Mutating an antibody Fv against a bacterial acylphosphatase

The target is an acylphosphatase from Gammaproteobacteria: MTKRTIRVRVSGHVQGVGYREFVRRHAERWGLTGHAINQDDGAVEVIACGEATAIAELIDLLWEGPPAADVIEVSVEEATLIAPASFTTS

The starting design is an antibody Fv: VH: EVKLLESGPGLVAPSESLSITCTISGFSITERGVSWIRQPPGKGLEWLGVIWAKGLKQFNSLFKSRLSITRDNSKSQVFLEMDSLQTDDTAMYYCAKDEGHLIIDYWGQGTSVTVSS VL: EIVMTQSPKFMSTSIGDRVNITCKATQNVIFFLTWYQQKPGQSPQALIFLADHRFTGVPARFTGSGSGTDFTLTINNVKSEDLADYFCLQNNKIPLTFGSGTKLEIK

Predicted structure:
Amino acid sequence: MTKRTIRVRVSGHVQGVGYREFVRRHAERWGLTGHAINQDDGAVEVIACGEATAIAELIDLLWEGPPAADVIEVSVEEATLIAPASFTTS
Amino acid sequence: EVKLLESGPGLVAPSESLSITCTISGFSITERGVSWIRQPPGKGLEWLGVIWAKGLKQFNSLFKSRLSITRDNSKSQVFLEMDSLQTDDTAMYYCAKDEGHLIIDYWGQGTSVTVSS
Amino acid sequence: EIVMTQSPKFMSTSIGDRVNITCKATQNVIFFLTWYQQKPGQSPQALIFLADHRFTGVPARFTGSGSGTDFTLTINNVKSEDLADYFCLQNNKIPLTFGSGTKLEIK
Repeated sequence: MTKRTIRVRVSGHVQGVGYREFVRRHAERWGLTGHAINQDDGAVEVIACGEATAIAELIDLLWEGPPAADVIEVSVEEATLIAPASFTTS
Repeated sequence: EVKLLESGPGLVAPSESLSITCTISGFSITERGVSWIRQPPGKGLEWLGVIWAKGLKQFNSLFKSRLSITRDNSKSQVFLEMDSLQTDDTAMYYCAKDEGHLIIDYWGQGTSVTVSS
Repeated sequence: EIVMTQSPKFMSTSIGDRVNITCKATQNVIFFLTWYQQKPGQSPQALIFLADHRFTGVPARFTGSGSGTDFTLTINNVKSEDLADYFCLQNNKIPLTFGSGTKLEIK
């Protein structure tokens, strides 16, 4: 089993709407580690590490977001960094 | 057993509209999306668009102005409509199941559409 | 749009051989790459998803590898039923784009 790490940039109306916690809850349920961090320009950066199938499900979720979010773009890059042992927000 | 079956007109005159029906069994179109793909003779496959389980639609921008994708959940059918056909729209047309994140796992048999006068 | 370049366009091989078919993307598709088999007169059948995961029922002699822009489908111990066209599909970005295909023949 090969674990993968991706970096995702999510833009739109995604700060102040519960987006990071929404992502964290689902990521933990799917066994993913990483983070969701607000960016100065209004975007959210998501790092996710785990099984490729769980990452694919997370990406679909990132497009949906919580009810108050309005996602405009989900930009995915492969990352080589080792994610933390859990999924965090800040 | 997942099955998708396309039914279309076969022959269409230029400038007319195309309508193809995808009849589905073995999964619910309210739980999985359906994509449309075509292959012109001697050319590569072209993805046209998708209708997702919740009804959201996404289209290849090259075709978006003349495509419509709709469905009838009670009949388990998805419909492709394309306006203003030209001869280069001649192709084999497929519907296909989306397992999630545009992972296309099952394809229909395809239906041949020829656009000529 | 992301262009997927497949090689070779056609390949002649013998039963029992090992075959490699490659897809190269013009942009990073990470691991969002699916492989298909299409036998003459049949619809495509899915082989590999997410670069290296076999679909249920696909024989273990089919394996996928690669990430980023370079991907390989390997067929070990080729059998007569493997005579088909093979093609890849990137599913990282819309529009989805397909490789041009590889025709596999037996000598």

Binder residues carry the prefix H: for the heavy chain or L: for the light chain, and unprefixed residues belong to the target. Numbering is sequential along each chain. All structures and binding effects here are computed predictions, and none has been measured.

The site spans a target helix, running from about Ala52 to Glu64, and the strands beside it. At the start, L:Phe31, L:Phe32 and L:Leu50 cover a largely nonpolar patch made of Ile6, Ala52, Thr53, Ile55, Ala56 and Ile59, while L:Ile30 lies along Val76, Glu77 and Glu78. H:His101 rests on the helix and hydrogen bonds to Asp60. Salt bridges join L:Asp52 to Arg4 and H:Lys54 to Glu64. Each mutant is built on, and compared with, the best design so far, called the working design.

With the first mutant, L:Asn92Leu, the binder is predicted to end up binding better. In CDR-L3, the asparagine only grazes Val76, whereas leucine packs against it. A nonpolar side chain is a natural partner for valine, which probably explains the gain. Nearby, L:Asn28 picks up a hydrogen bond to Glu78 and L:His53 meets Thr53, although L:Phe31 loses Ile6. This mutant becomes the working design.

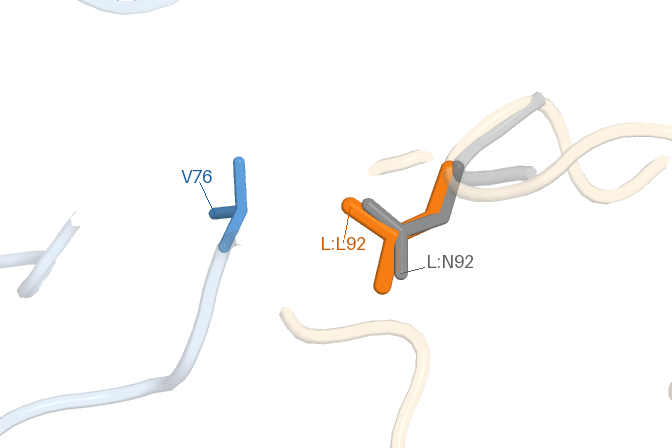
L:Asn92Leu beside Val76, with the old side chain in gray, the new one in orange and the target in blue. Dashes in these pictures mark polar contacts in a single prediction; the text counts only contacts that most of the models share.

For H:Glu31Lys, predicted binding moves neither up nor down. Reversing a charge might seem useful near an acidic helix, but neither side chain at this CDR-H1 position makes a lasting contact with the target. L:Phe31 regains Ile6 without evident benefit, and the working design stays as it is.

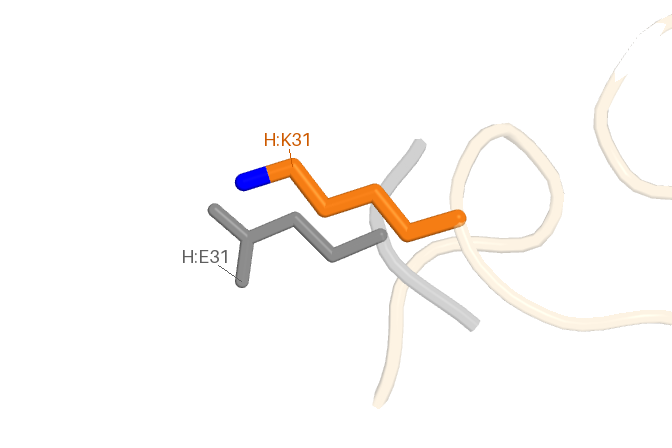
H:Glu31Lys, with no target residue near enough to be drawn.

After H:Gly100Glu, L:Ile30His and L:Leu92Ile, the binder is expected to hold the target far more loosely. The complex can no longer be modelled reliably, so we know only the old contacts. The glycine sits close to Asp60, where a glutamate could be repelled, and L:Ile30 and L:Leu92 pack along Val76 to Glu78. The blame cannot be divided, and all three mutations are dropped.

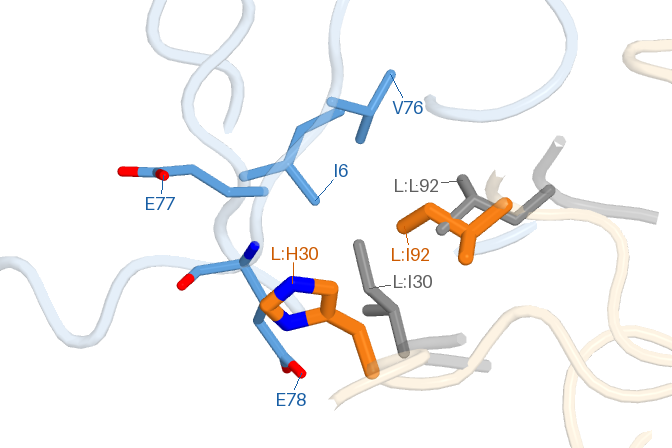
L:Ile30His and L:Leu92Ile, shown with Ile6, Val76, Glu77 and Glu78.

The mutation L:His53Asn brings a decline in predicted affinity. In CDR-L2, the histidine ring packs against Thr53, while the smaller asparagine keeps no contact. L:Phe49 now meets Thr53 and L:Phe31 meets Ile6, but L:Leu50 loses Ala56. The ring seems to help seat this loop on the helix, and the histidine stays.

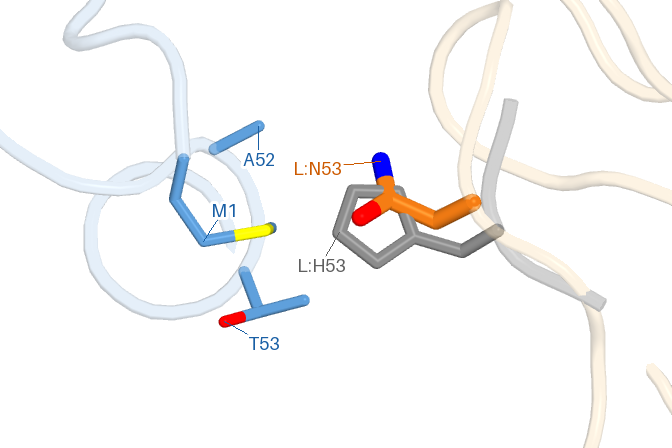
L:His53Asn, shown with Met1, Ala52 and Thr53.

Set against the working design, the mutant with L:Ile30Val, L:Phe32Asn and L:Asp52Ser is predicted to be much weaker. It yields no trustworthy bound structure. Beforehand, L:Ile30 lies on Glu77 and Glu78, L:Phe32 covers Ile59, and L:Asp52 just brushes Arg4. Shrinking all three plausibly removes too much nonpolar surface along with a complementary charge, and none is kept.

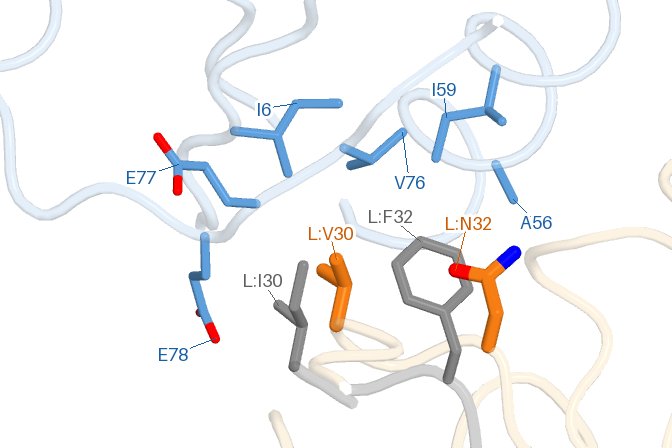
L:Ile30Val and L:Phe32Asn, shown with Ile6, Ala56, Ile59, Val76, Glu77 and Glu78.

Together, H:Glu31Lys, H:Trp52Arg and H:Asp105Ala likely make a tighter binder, according to the prediction. In CDR-H2, the tryptophan has no stable contact, but arginine forms a salt bridge with Asp60 and packs on Trp63. Its flat, charged tip suits a spot where an acid neighbors an aromatic ring. H:Arg32 also pairs with Glu57, and H:Leu56 and H:Gln58 close in on Trp63.

The new arginine is the most visible explanation, though it is not tested alone. Positions H:31 and H:105 stay clear of the target, yet losing their negative charges could ease the approach to an acidic surface. All three mutations enter the working design.

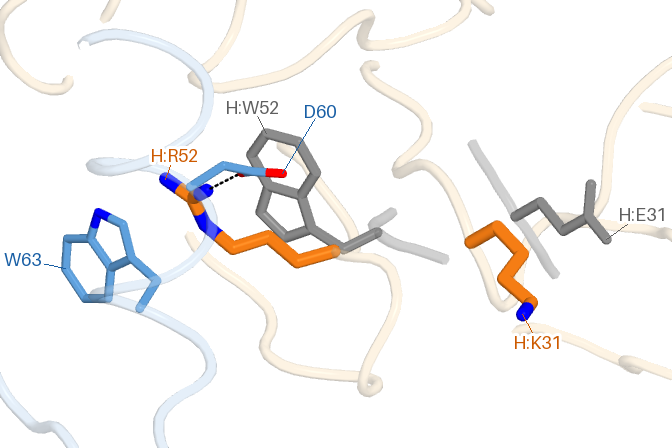
H:Trp52Arg and H:Glu31Lys, shown with Asp60 and Trp63.

As for H:Ile103Val, L:Phe31Ile and L:Phe49Leu, the modelled binder ends up binding worse. The ring of L:Phe31 spans Arg4, Ile6, Ala52 and Ile55, while isoleucine reaches only Ala52. The framework residue L:Phe49 packs on Thr53, which leucine fails to do, and valine at H:103 gives up a faint touch on Ala56. The L:Asn28 bond to Glu78 also goes. Smaller side chains appear to leave the patch underfilled, so the mutant is set aside.

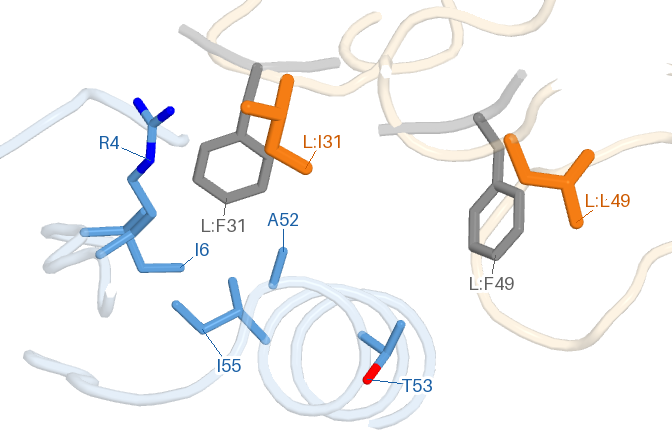
L:Phe31Ile and L:Phe49Leu, shown with Arg4, Ile6, Ala52, Thr53 and Ile55.

For H:Lys31Ile, H:Leu56Lys and L:Lys93Gln, the computed binding shows no real shift. Positions H:31 and L:93 are away from the target before and after. Lysine at H:56 packs on Trp63 as leucine does, presumably through its hydrocarbon stem, and adds a hydrogen bond to the Val71 backbone. An exposed hydrogen bond competes with water and often gains little. The working design is unchanged.

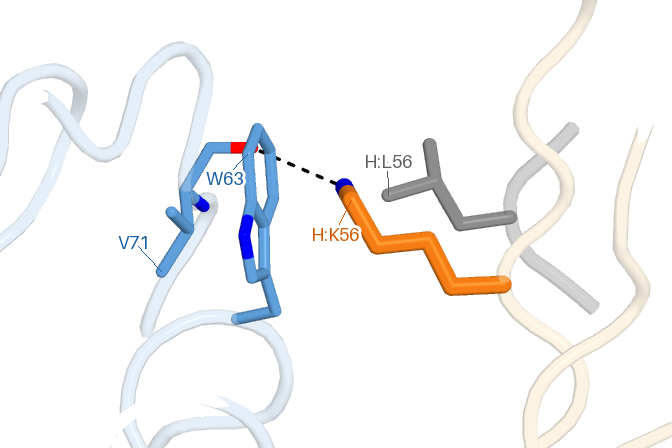
H:Leu56Lys, shown with Trp63 and Val71.

After H:Arg52Lys, H:Lys54Asp and L:His53Gly, the predicted hold on the target is far looser. Lysine at H:52 keeps the charge but hardly reaches Asp60 and loses Trp63. Aspartate at H:54 gives up the packing and salt bridge with Glu64, and may be repelled by it. Glycine at L:53 trades light contact with Ala52 and Thr53 for a brush with Met1. L:Ile30 gains Val76, but H:Leu56 and H:Gln58 leave Trp63, suggesting that CDR-H2 has let go as a whole. The mutant is discarded.

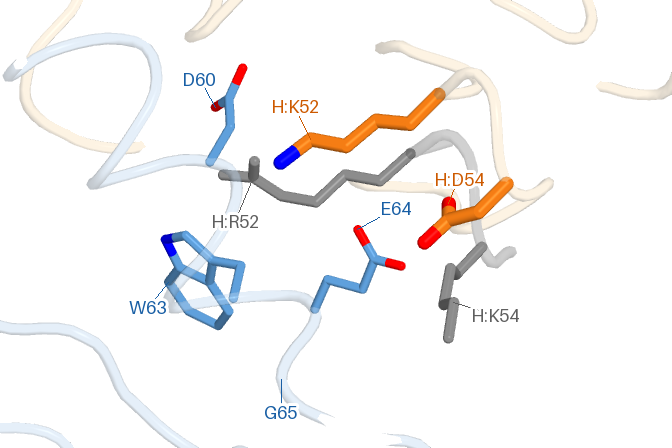
H:Arg52Lys and H:Lys54Asp, shown with Asp60, Trp63, Glu64 and Gly65.

The combination of H:Leu56Lys, L:Ile30Asn and L:Phe31Leu gives a steep decline in predicted affinity. The lysine still packs on Trp63 and was part of a neutral mutant earlier, so suspicion falls on CDR-L1. Asparagine at L:30 only skims its neighbors, where isoleucine packs on Glu77 and Glu78. Leucine at L:31 keeps Arg4 and Ala52 but loses Ile6 and Ile55, the nonpolar residues that the ring reaches. Nothing is carried forward.

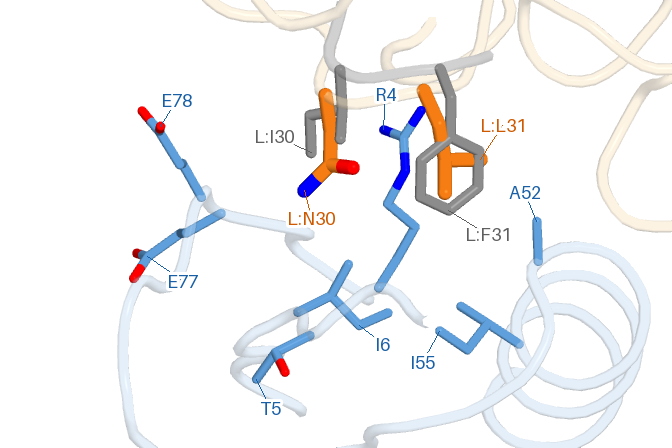
L:Phe31Leu and L:Ile30Asn, shown with Arg4, Thr5, Ile6, Ala52, Ile55, Glu77 and Glu78.

Compared with the working design, H:Gln58Met, L:Phe49His and L:His53Ser give weaker computed binding. Methionine preserves the packing on Trp63. However, histidine at L:49 only grazes Thr53, which phenylalanine packs against, and serine at L:53 loses even the light touch on Ala52 and Thr53. Thinner cover at this end of the helix is a likely cause, and the mutations are not adopted.

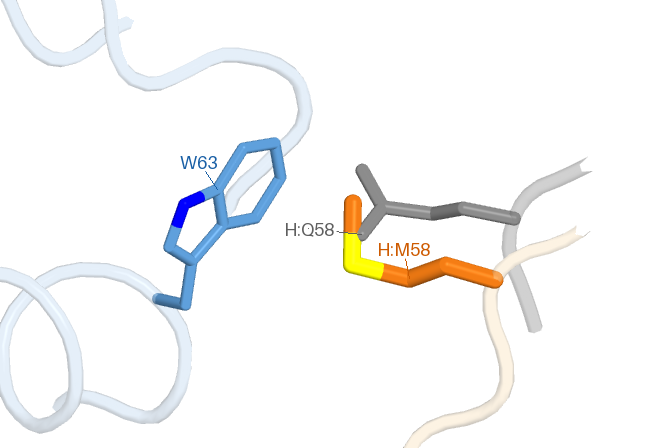
H:Gln58Met beside Trp63.

The mutations H:Gly100Leu, L:Ile30Tyr and L:Leu92Phe likely make a looser binder in the model. Locally, each looks reasonable. Leucine packs on Ala56, Glu57 and Asp60, tyrosine swaps the isoleucine's packing for hydrogen bonds to the backbone of Glu77 and Ala79, and phenylalanine keeps Val76. But the salt bridges from H:Arg32 to Glu57 and H:Arg52 to Asp60 disappear. Added bulk may push the heavy chain off the helix, which would also explain why H:Asp98 no longer sits uncomfortably near Asp60. The working design stands.

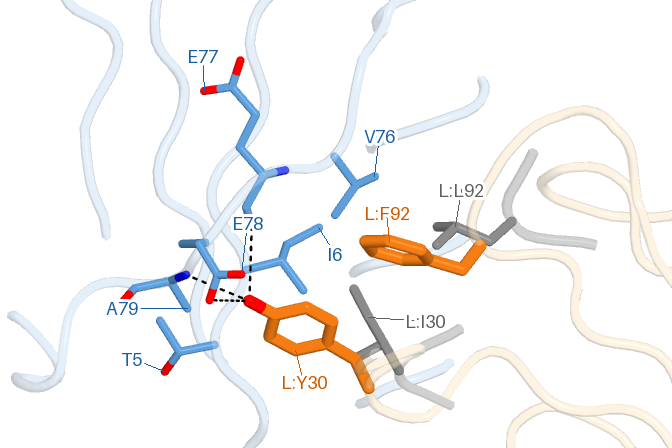
L:Ile30Tyr and L:Leu92Phe, shown with Thr5, Ile6, Val76, Glu77, Glu78 and Ala79.

With H:Leu56Ile, H:Asp98Val and L:Leu92Ile, the binder is predicted to end up binding better. The two isoleucines retain the leucines' contacts with Trp63 and Val76. Valine at H:98, in CDR-H3, makes no steady contact, but it removes a negative charge from beside Asp60. H:His101 also gains a backbone-to-backbone hydrogen bond with Ala56 and packs on Val76. Relief of repulsion plausibly lets the loop settle, though no mutant isolates that effect. All three join the working design, in which H:Arg32 now pairs with both Glu57 and Asp60.

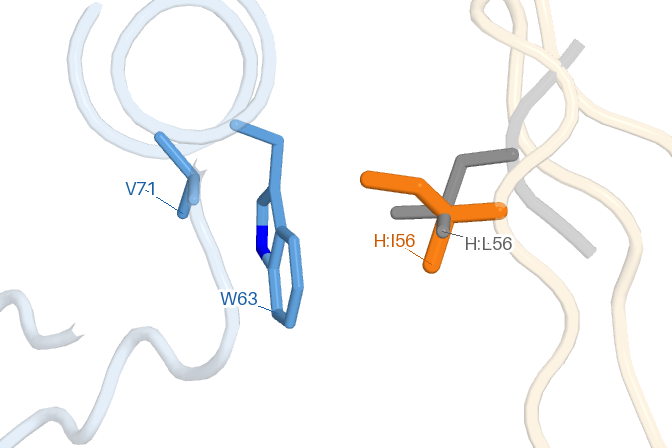
H:Leu56Ile, shown with Trp63 and Val71.

For H:Arg52Trp, H:Ile56Leu and L:Phe31Ile, predicted binding goes sharply downward. Tryptophan packs on Trp63 as arginine does, but without the charge, and leucine at H:56 shifts from Trp63 to Ile72. Isoleucine at L:31 keeps only Arg4, losing Ile6, Ala52 and Ile55. H:Lys54 and H:His101 find new hydrogen bonds to the Pro66 backbone and Trp63, respectively, but the links from H:His101 to Ala56, L:Asn28 to Glu78 and L:Asp52 to Arg4 break. The binder seems to have slipped on the site, and the mutant is dropped.

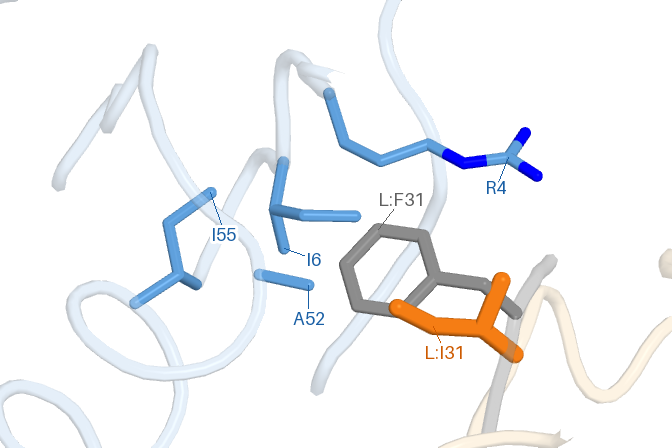
L:Phe31Ile, shown with Arg4, Ile6, Ala52 and Ile55.

After H:Arg52Val, H:His101Phe and H:Ile103Met, the binder is expected to hold on more loosely. Valine still packs on Trp63, phenylalanine reproduces the histidine's contacts with Ala56, Ile59 and Val76, and methionine loses only a slight touch on Ala56. These local contacts explain little. Farther off, H:Ile56 gains Val71, while L:Asn28 and L:Ile30 come away from the Glu77 and Glu78 edge. That shift or the lost positive charge may matter, and the working design is retained.

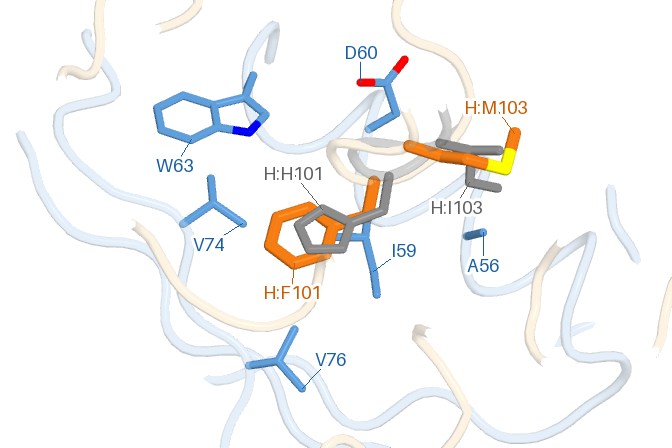
H:His101Phe and H:Ile103Met, shown with Ala56, Ile59, Asp60, Trp63, Val74 and Val76.

The mutant with H:Gly100Arg, L:Phe49Arg and L:His53Trp shows a large decline in computed affinity. Arginine at H:100 packs on Ala56 and Glu57 and forms a salt bridge with the latter, but H:Arg32 loses both Glu57 and Asp60, and H:Ile56 loses Trp63. The new arginine may simply displace a well-placed one. At Thr53, tryptophan maintains the histidine's contact, while arginine at L:49 loses the phenylalanine's. None of the three is kept.

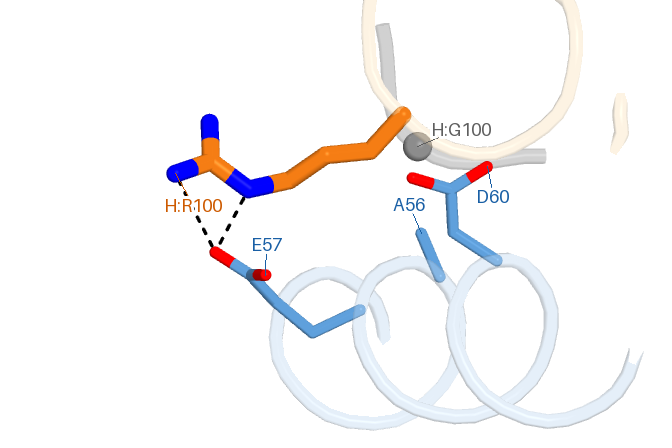
H:Gly100Arg, shown with Ala56, Glu57 and Asp60.

The best design overall carries H:Glu31Lys, H:Trp52Arg, H:Leu56Ile, H:Asp98Val, H:Asp105Ala and L:Asn92Ile. It is predicted to bind far better than the starting design, with a confidently modelled interface.

Its sequence is: VH: EVKLLESGPGLVAPSESLSITCTISGFSITKRGVSWIRQPPGKGLEWLGVIRAKGIKQFNSLFKSRLSITRDNSKSQVFLEMDSLQTDDTAMYYCAKVEGHLIIAYWGQGTSVTVSS VL: EIVMTQSPKFMSTSIGDRVNITCKATQNVIFFLTWYQQKPGQSPQALIFLADHRFTGVPARFTGSGSGTDFTLTINNVKSEDLADYFCLQNIKIPLTFGSGTKLEIK

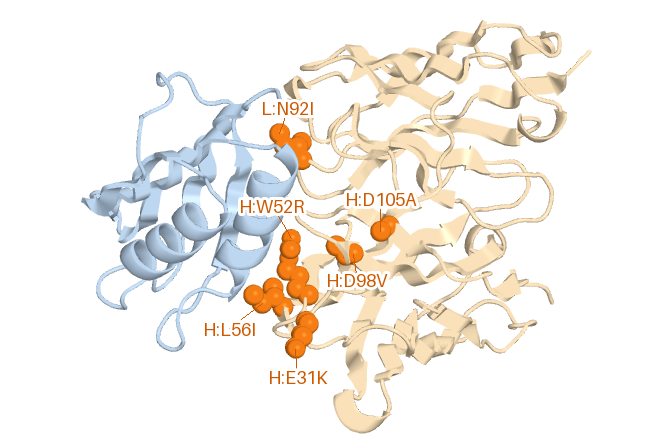
The whole final complex, with the target in pale blue, the binder in pale orange and side chains that differ from the start as orange spheres.

On the light chain, the predictions favor generous nonpolar cover. That means phenylalanine at L:31 across Arg4, Ile6, Ala52 and Ile55, phenylalanine at L:32 over Ile59, and L:Phe49, L:Leu50 and L:His53 around Thr53. Leucine or isoleucine at L:92 suits Val76, and isoleucine at L:30 suits the Glu77 and Glu78 edge. L:Asp52 pairing with Arg4 and L:Asn28 bonding to Glu78 complete the rim.

On the heavy chain, they favor positive side chains facing the acidic helix: H:Arg32 at Glu57 and Asp60, H:Lys54 at Glu64, and H:Arg52 against Trp63. Positions H:56 and H:58 help enclose that tryptophan, with some latitude at H:56. CDR-H3 does best with glycine at H:100, an uncharged residue at H:98, and H:His101 seated on Ala56, Ile59 and Val76.

The predictions argue against acids near Asp60 or Glu64, smaller side chains in place of the light chain's rings, and bulk at H:100, even when it adds contacts. Most of these preferences come from mutations made in groups, so they are firmer as a pattern than at any single position.